# Designing a nanobody against an Actinomycetes phosphatidylinositol-4-phosphate 5-kinase

The target is phosphatidylinositol-4-phosphate 5-kinase from Actinomycetes, or possibly one domain of it: MTTMRVEYDDVETEDDLRVTHQGKPFTGEVVERAPGGQVVALTTYFEGMEDGPAAEWYPTGERKAEGAVSYGTAIGVHQTWHRNGTLATHDEFDPKGKLLVRRRWDENGAVLEDRTHHG

The starting nanobody, numbered sequentially along its chain: QLQLVESGGGLVQPGGSLRLSCEASGSISSIKDMAWYRQAPGKQRELVAWILIDDSRVYADSVKGRFTISRDNAKNTVYLQMNSLRPEDTAIYYCAADVLVRGLVFRHWGKGTPVTVSS

Predicted structure:
Amino acid sequence: MTTMRVEYDDVETEDDLRVTHQGKPFTGEVVERAPGGQVVALTTYFEGMEDGPAAEWYPTGERKAEGAVSYGTAIGVHQTWHRNGTLATHDEFDPKGKLLVRRRWDENGAVLEDRTHHG
Amino acid sequence: QLQLVESGGGLVQPGGSLRLSCEASGSISSIKDMAWYRQAPGKQRELVAWILIDDSRVYADSVKGRFTISRDNAKNTVYLQMNSLRPEDTAIYYCAADVLVRGLVFRHWGKGTPVTVSS
Repeated sequence: MTTMRVEYDDVETEDDLRVTHQGKPFTGEVVERAPGGQVVALTTYFEGMEDGPAAEWYPTGERKAEGAVSYGTAIGVHQTWHRNGTLATHDEFDPKGKLLVRRRWDENGAVLEDRTHHG
Repeated sequence: QLQLVESGGGLVQPGGSLRLSCEASGSISSIKDMAWYRQAPGKQRELVAWILIDDSRVYADSVKGRFTISRDNAKNTVYLQMNSLRPEDTAIYYCAADVLVRGLVFRHWGKGTPVTVSS
């Protein structure tokens, strides 16, 4: 089984956010780069829909965000980091994409938001 | 691209009422949740009310029983009915939306609408 990776500039994004490559619904990874070639985003698709891991990086290479989707729906743990590497956000989604937990911190680690939602 | 436009703020006497509106336009299919936040001078921005995609609603303790969040999906608009207003409710009120972009959830903010409660 081969995972296809293509550049963002080689895909088309439809009005409904589905992605095609060479006229066909895309399955694989799409990479976006900053000027100068540094990878800044990786998005996973199955038959044109977002499905699987997603990540972003600052143009200087530090991680910025990680999460996952199941066929267009955010699931599980989504995290972002400040440029200095400290955790900025922590979200948890149930399998239907409902937000269960939201925490936010400033660049010094001070708590800005800490919420848990009951279903 | 997603746009959030708040309206309905203003000057009101203690005990009065205001209804805030936040209309979403553009890439609205990526919205997962919407919320109202507020920031008083010299204070951190705080959550006021939150409406999740399943219509679950969350309120800050300081506004429970006085404020009501609601949604009109036909107009892509979220409302905040604010009753029994107090001087401590004085703040800039911000609409926020959590949106899915390339498999990751990011918060998008409106520009805010000021509310002043004073005699």

Every structure and outcome here is a computational prediction, and none comes from a laboratory measurement.

## CDR2 and the target's Lys98

The binder's Asp54, in CDR2, forms a salt bridge with target Lys98. What happens with D54T, which puts a neutral hydroxyl in place of the acid?

The design scores below the start. No reliable pose emerges, so the reason has to be inferred: threonine can form hydrogen bonds, but has no charge to offer the lysine.

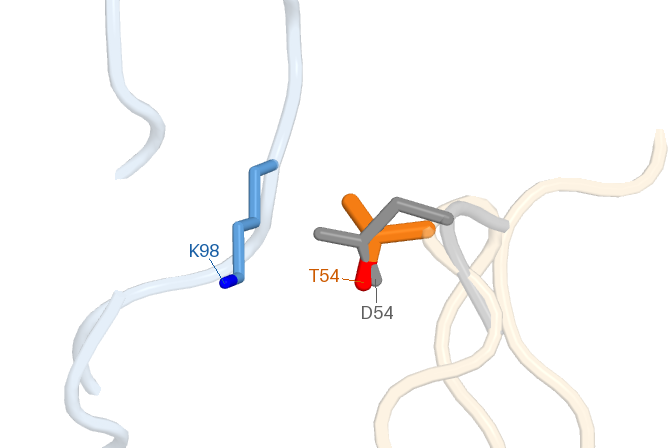
D54T laid onto the earlier pose beside target Lys98, with the old side chain gray, the new one orange and target residues blue. Only one of the repeated predictions is pictured each time, with dashes for its possible hydrogen bonds; the description keeps to bonds found in a majority of the models.

What about D54E, which keeps the charge that pairs with target Lys98 and adds one carbon?

This replacement is expected to hurt badly, and the pose is again uncertain. Taken together, the two designs suggest that the position needs both the charge and the short reach of aspartate, so Asp54 stays.

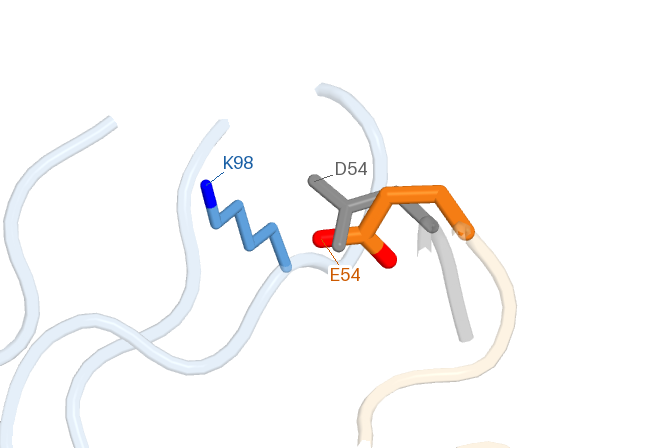
D54E laid onto the earlier pose, next to target Lys98.

## CDR3 against the target's strands

Binder Val105 rests against target Phe93. How does V105L, a longer hydrophobic side chain, fare there?

It scores below the start, with no dependable placement on the target. Leucine is larger and branches farther from the backbone, so it may fit poorly in a space that suits valine.

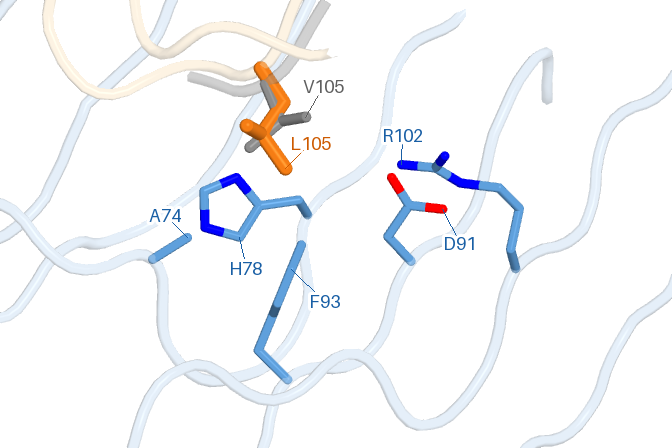
V105L among target Ala74, His78, Asp91, Phe93 and Arg102.

The binder's Arg102 makes salt bridges with target Glu32 and Glu56 and touches Ala41. What follows when R102G removes the side chain?

The design falls far below the start, and its pose is unresolved. Glycine cannot pair with either glutamate, and it may also loosen the loop.

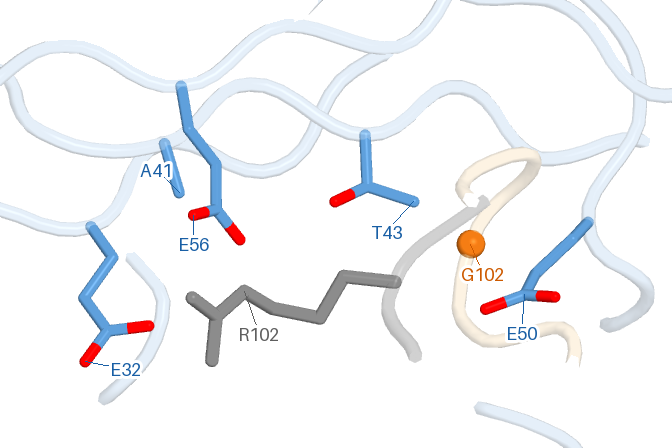
R102G laid onto the earlier pose, near target Glu32, Ala41 and Glu56.

Binder Phe106 lies against target Glu56 and Ala65. What does F106Y do by adding a hydroxyl to the ring?

It is expected to help greatly, and this becomes the working design. Tyr106 forms a hydrogen bond with target Glu56. Elsewhere, binder Ile53 now touches target Lys98, and binder Arg102 gains a backbone hydrogen bond with target Thr43. The likely advantage is that tyrosine keeps the aromatic ring while giving the neighbouring carboxylate a donor, which phenylalanine lacks.

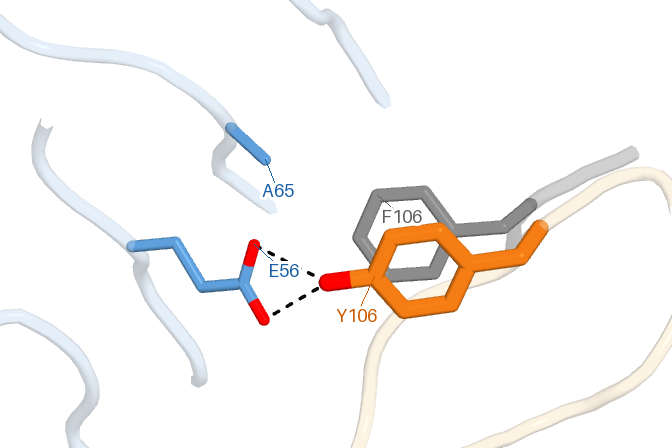
F106Y beside target Glu56 and Ala65.

## Charged and nonpolar contacts of CDR2 and CDR3

Binder Ser56 only grazes target Lys98. What comes of S56R, with its long, positively charged side chain?

The result scores far below the working design. Arg56 reaches target Lys98 and His117 and hydrogen bonds to the backbone of Leu99, but it sets one positive charge beside another. Binder Ile53 and Asp54 lose their packing against that lysine, and binder Leu47 leaves target Arg115. Repulsion and displaced neighbours probably outweigh the added contacts.

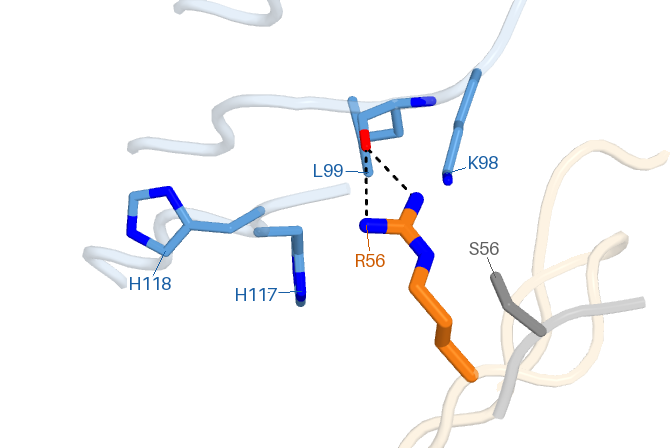
S56R with target Lys98, Leu99, His117 and His118.

In the working design, binder Arg102 pairs with target Glu32, touches Thr43 and has backbone hydrogen bonds with Thr43 and Glu50. Does R102K change the picture?

The two designs score about level, and arginine stays. Lys102 keeps all those contacts and also touches target Tyr8, which suggests that either long, positive side chain can serve this acidic patch.

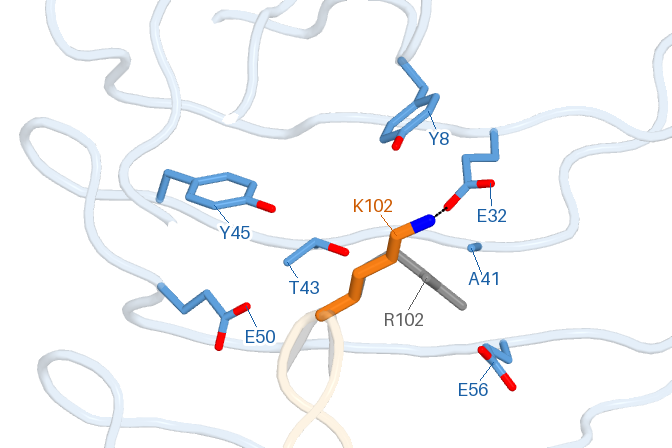
R102K with target residues including Tyr8, Glu32, Thr43 and Glu50.

Binder Leu104 sits on strand residues Ala54, Ala55, Glu56, Ala65 and Glu66 of the target. How does this surface take the aromatic ring of L104F?

The replacement is expected to hurt considerably. Phe104 touches the same residues, yet binder Arg102 loses its contacts with target Thr43, and binder Tyr37 its packing against target Glu113. The bulkier ring may shift how the whole nanobody sits.

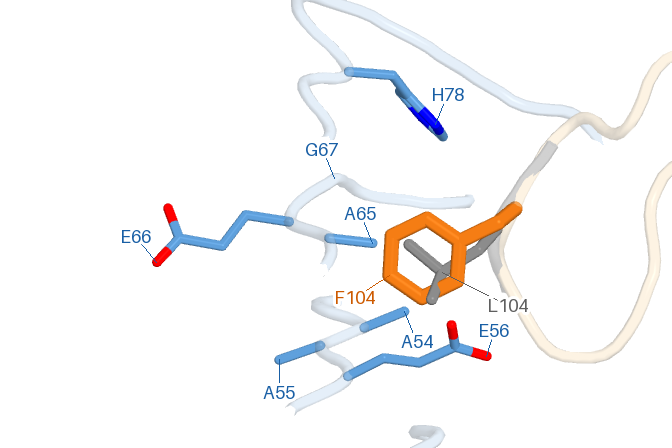
L104F against target Ala54, Ala55, Glu56, Ala65 and Glu66.

Return to binder Arg102, with its salt bridge to target Glu32. What if R102S puts a small polar residue there?

This design scores far below the working design and yields no trustworthy pose. Since serine and glycine both fare badly while lysine holds level, the position appears to need length, positive charge or both.

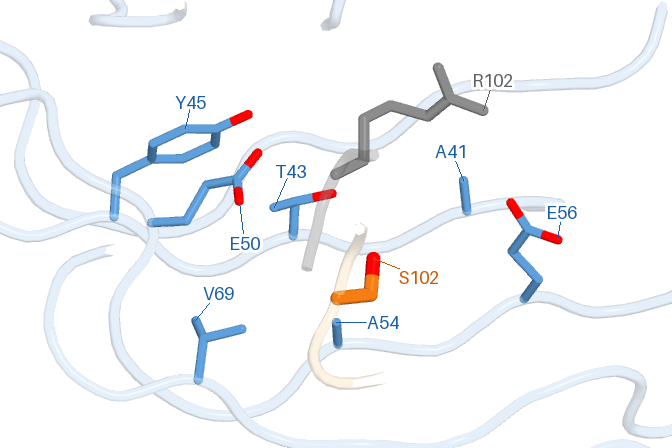
R102S laid onto the earlier pose, near target Thr43, Glu50 and Glu56.

Binder Leu52, in CDR2, leans on target His117. What is the effect of L52D, which trades a hydrophobic side chain for a short acid?

It scores above the working design and is carried forward with Tyr106. Asp52 forms a salt bridge with target Lys98. Further bridges appear from binder Asp33 to target Arg102 and from binder Asp98 to target Arg104, although binder Trp50, Ile53 and Asp54 give up some packing. Better charge matching across this basic part of the target is the likely gain.

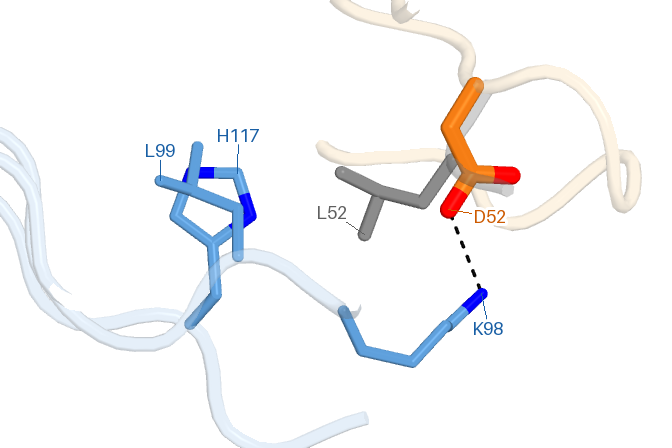
L52D near target Lys98, Leu99 and His117.

Binder Leu100 contacts Val69 and Ala74 in a target loop. How does L100V, one carbon smaller, compare?

It is expected to hurt. Val100 only brushes target Glu50, Val69, Gly72 and Ala74, and a new contact between binder Gln44 and target Leu112 does not make up the difference. Valine seems too short to pack well against this loop.

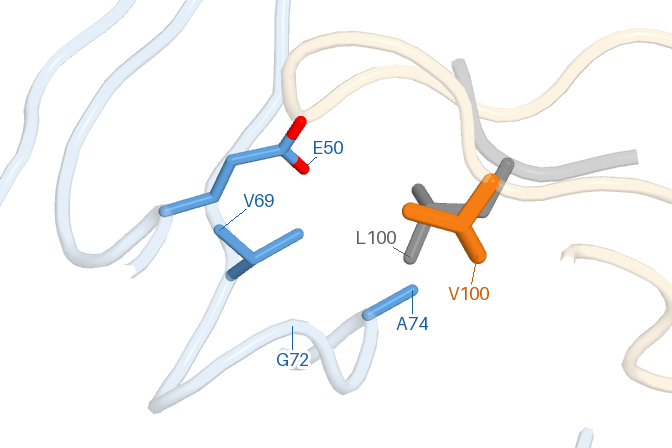
L100V facing target Glu50, Val69, Gly72 and Ala74.

Binder Val58 touches target His117. What happens when V58P brings in proline's rigid ring?

The design scores below the working design. Pro58 has no lasting target contact, and the salt bridges from binder Asp33 to target Arg102 and from binder Asp98 to target Arg104 disappear, though some packing on target Lys98 returns. Proline lacks a backbone NH and may distort this end of CDR2.

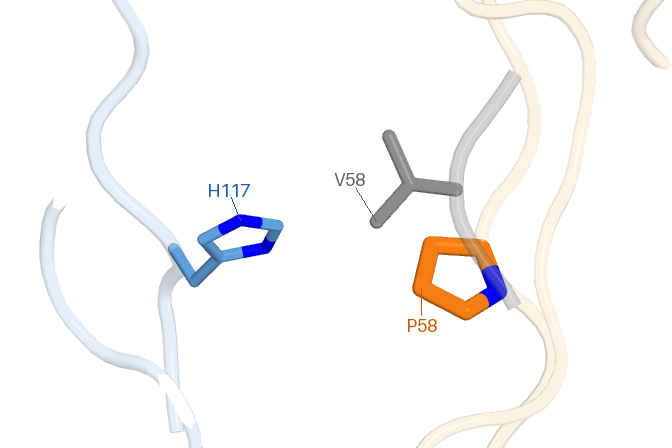
V58P beside target His117.

Binder Asp52 now pairs with target Lys98. What does the extra reach of D52E bring?

It lands far below the working design. Glu52 keeps the salt bridge and even adds a hydrogen bond to target His117, but binder Asp33 and Asp98 lose their respective bridges to target Arg102 and Arg104. Accommodating the longer acid may pull those pairs apart, so a residue can gain contacts while the design as a whole loses.

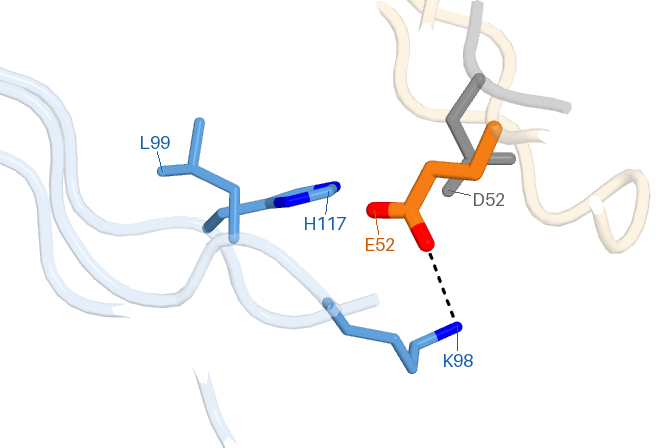
D52E with target Lys98, Leu99 and His117.

## Around the target's Phe93, Leu99 and Arg102

In CDR1, binder Lys32 lies against target Phe93 and hydrogen bonds to the backbone of Gly97. What does K32I make of this site?

The replacement is expected to help, and it joins Tyr106 and Asp52 in the working design. Ile32 keeps the Phe93 contact without the hydrogen bond, while binder Gln44 gains packing on target Leu112, and binder Leu100 on target Thr73. A branched hydrocarbon plausibly suits the ring, and shedding a positive charge near basic target residues may also contribute.

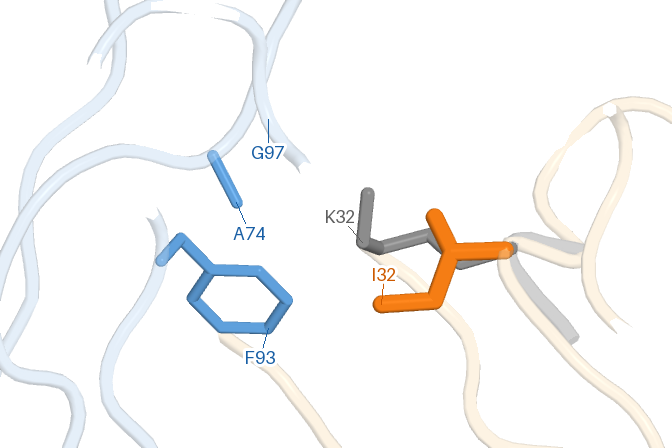
K32I near target Ala74, Phe93 and Gly97.

Binder Val105 now touches both His78 and Phe93 of the target. How does V105Y fare, placing a ring beside those rings?

It scores far below the working design, with no convincing pose. Leucine also lost ground here, so the simplest reading is that the site has little room for anything larger than valine.

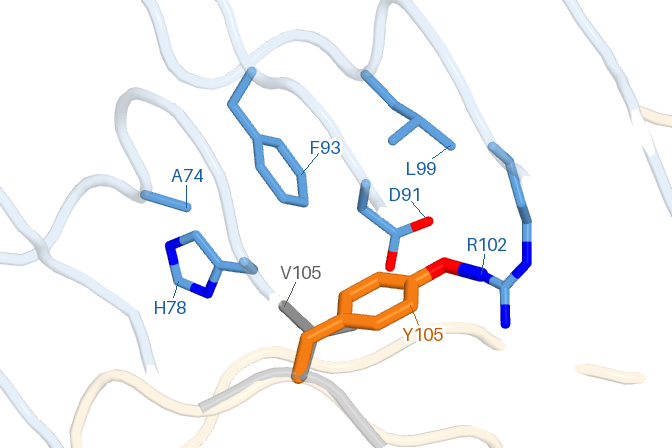
V105Y among target residues including His78, Asp91 and Phe93.

Binder Trp50 spreads over target Leu99 and His117. What results from W50Q, which is smaller and more polar?

This is expected to hurt a great deal. Gln50 and binder Tyr37 form hydrogen bonds with target Arg115, but the tryptophan's packing is gone, as are the bridges from binder Asp33 to target Arg102 and from binder Asp52 to target Lys98. The broad indole probably both covers nonpolar surface and steadies the nearby charge pairs.

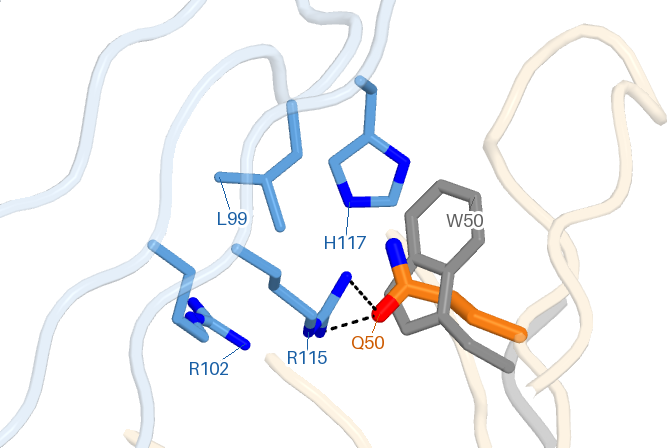
W50Q with target Leu99, Arg102, Arg115 and His117.

Binder Asp33 forms a salt bridge with target Arg102. What does D33N do, keeping nearly the same shape without the charge?

The design scores below the working design. Asn33 finds no steady partner on the target. Binder Asp52 also exchanges its salt bridge with target Lys98 for packing and a hydrogen bond to the backbone of target Leu99. The negative charge seems to be what counts at position 33.

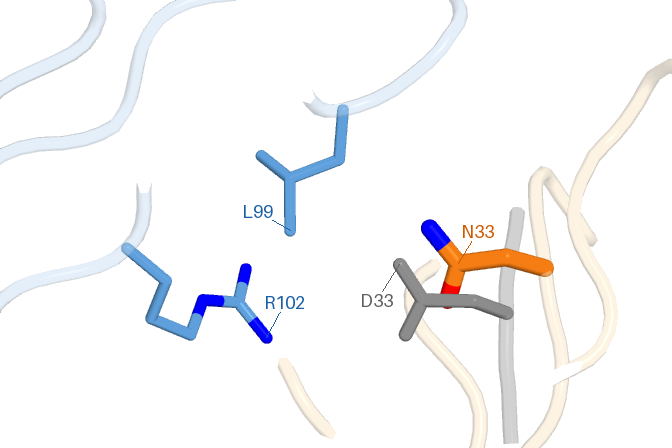
D33N beside target Leu99 and Arg102.

## The whole interface

The best design overall carries F106Y, L52D and K32I. It scores far above the start, and its interface is predicted with confidence.

Its sequence: QLQLVESGGGLVQPGGSLRLSCEASGSISSIIDMAWYRQAPGKQRELVAWIDIDDSRVYADSVKGRFTISRDNAKNTVYLQMNSLRPEDTAIYYCAADVLVRGLVYRHWGKGTPVTVSS

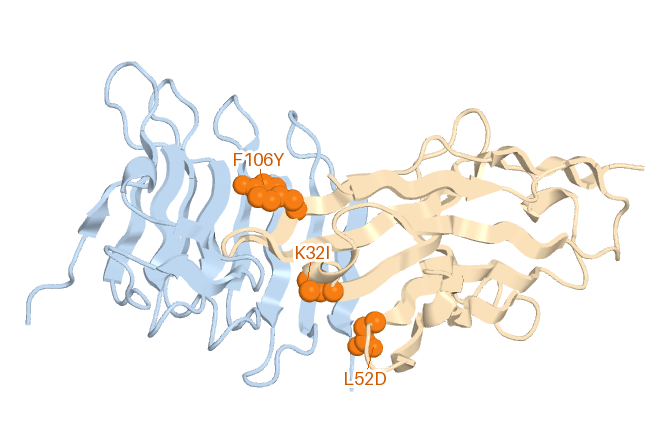
The final complex, with the target pale blue, the binder pale orange and the side chains that differ from the start as orange spheres.

What, then, does this target want from a binder? In CDR3, the predictions favor closely sized hydrophobic residues: Leu100 on the target's Val69 loop, Leu104 on its alanine-rich strands, and Val105 against its His78 and Phe93. For the target's nearby glutamates, they favor tyrosine at binder position 106 and arginine or lysine at 102.

On the target's basic side, the predictions favor short acids, with binder Asp52 and Asp54 facing target Lys98 and binder Asp33 facing target Arg102. Binder Ile32, Trp50 and Val58 supply the packing around them. Binder Asp98, Tyr37 and Arg107 also make modelled polar contacts, but no design varies them.

The predictions argue against lengthening the binder's acids at 52 and 54, neutralizing those at 33 and 54, or placing arginine at 56 or proline at 58. They also disfavor more bulk at 104 and 105, and less at 50, 100 or, beyond lysine, 102.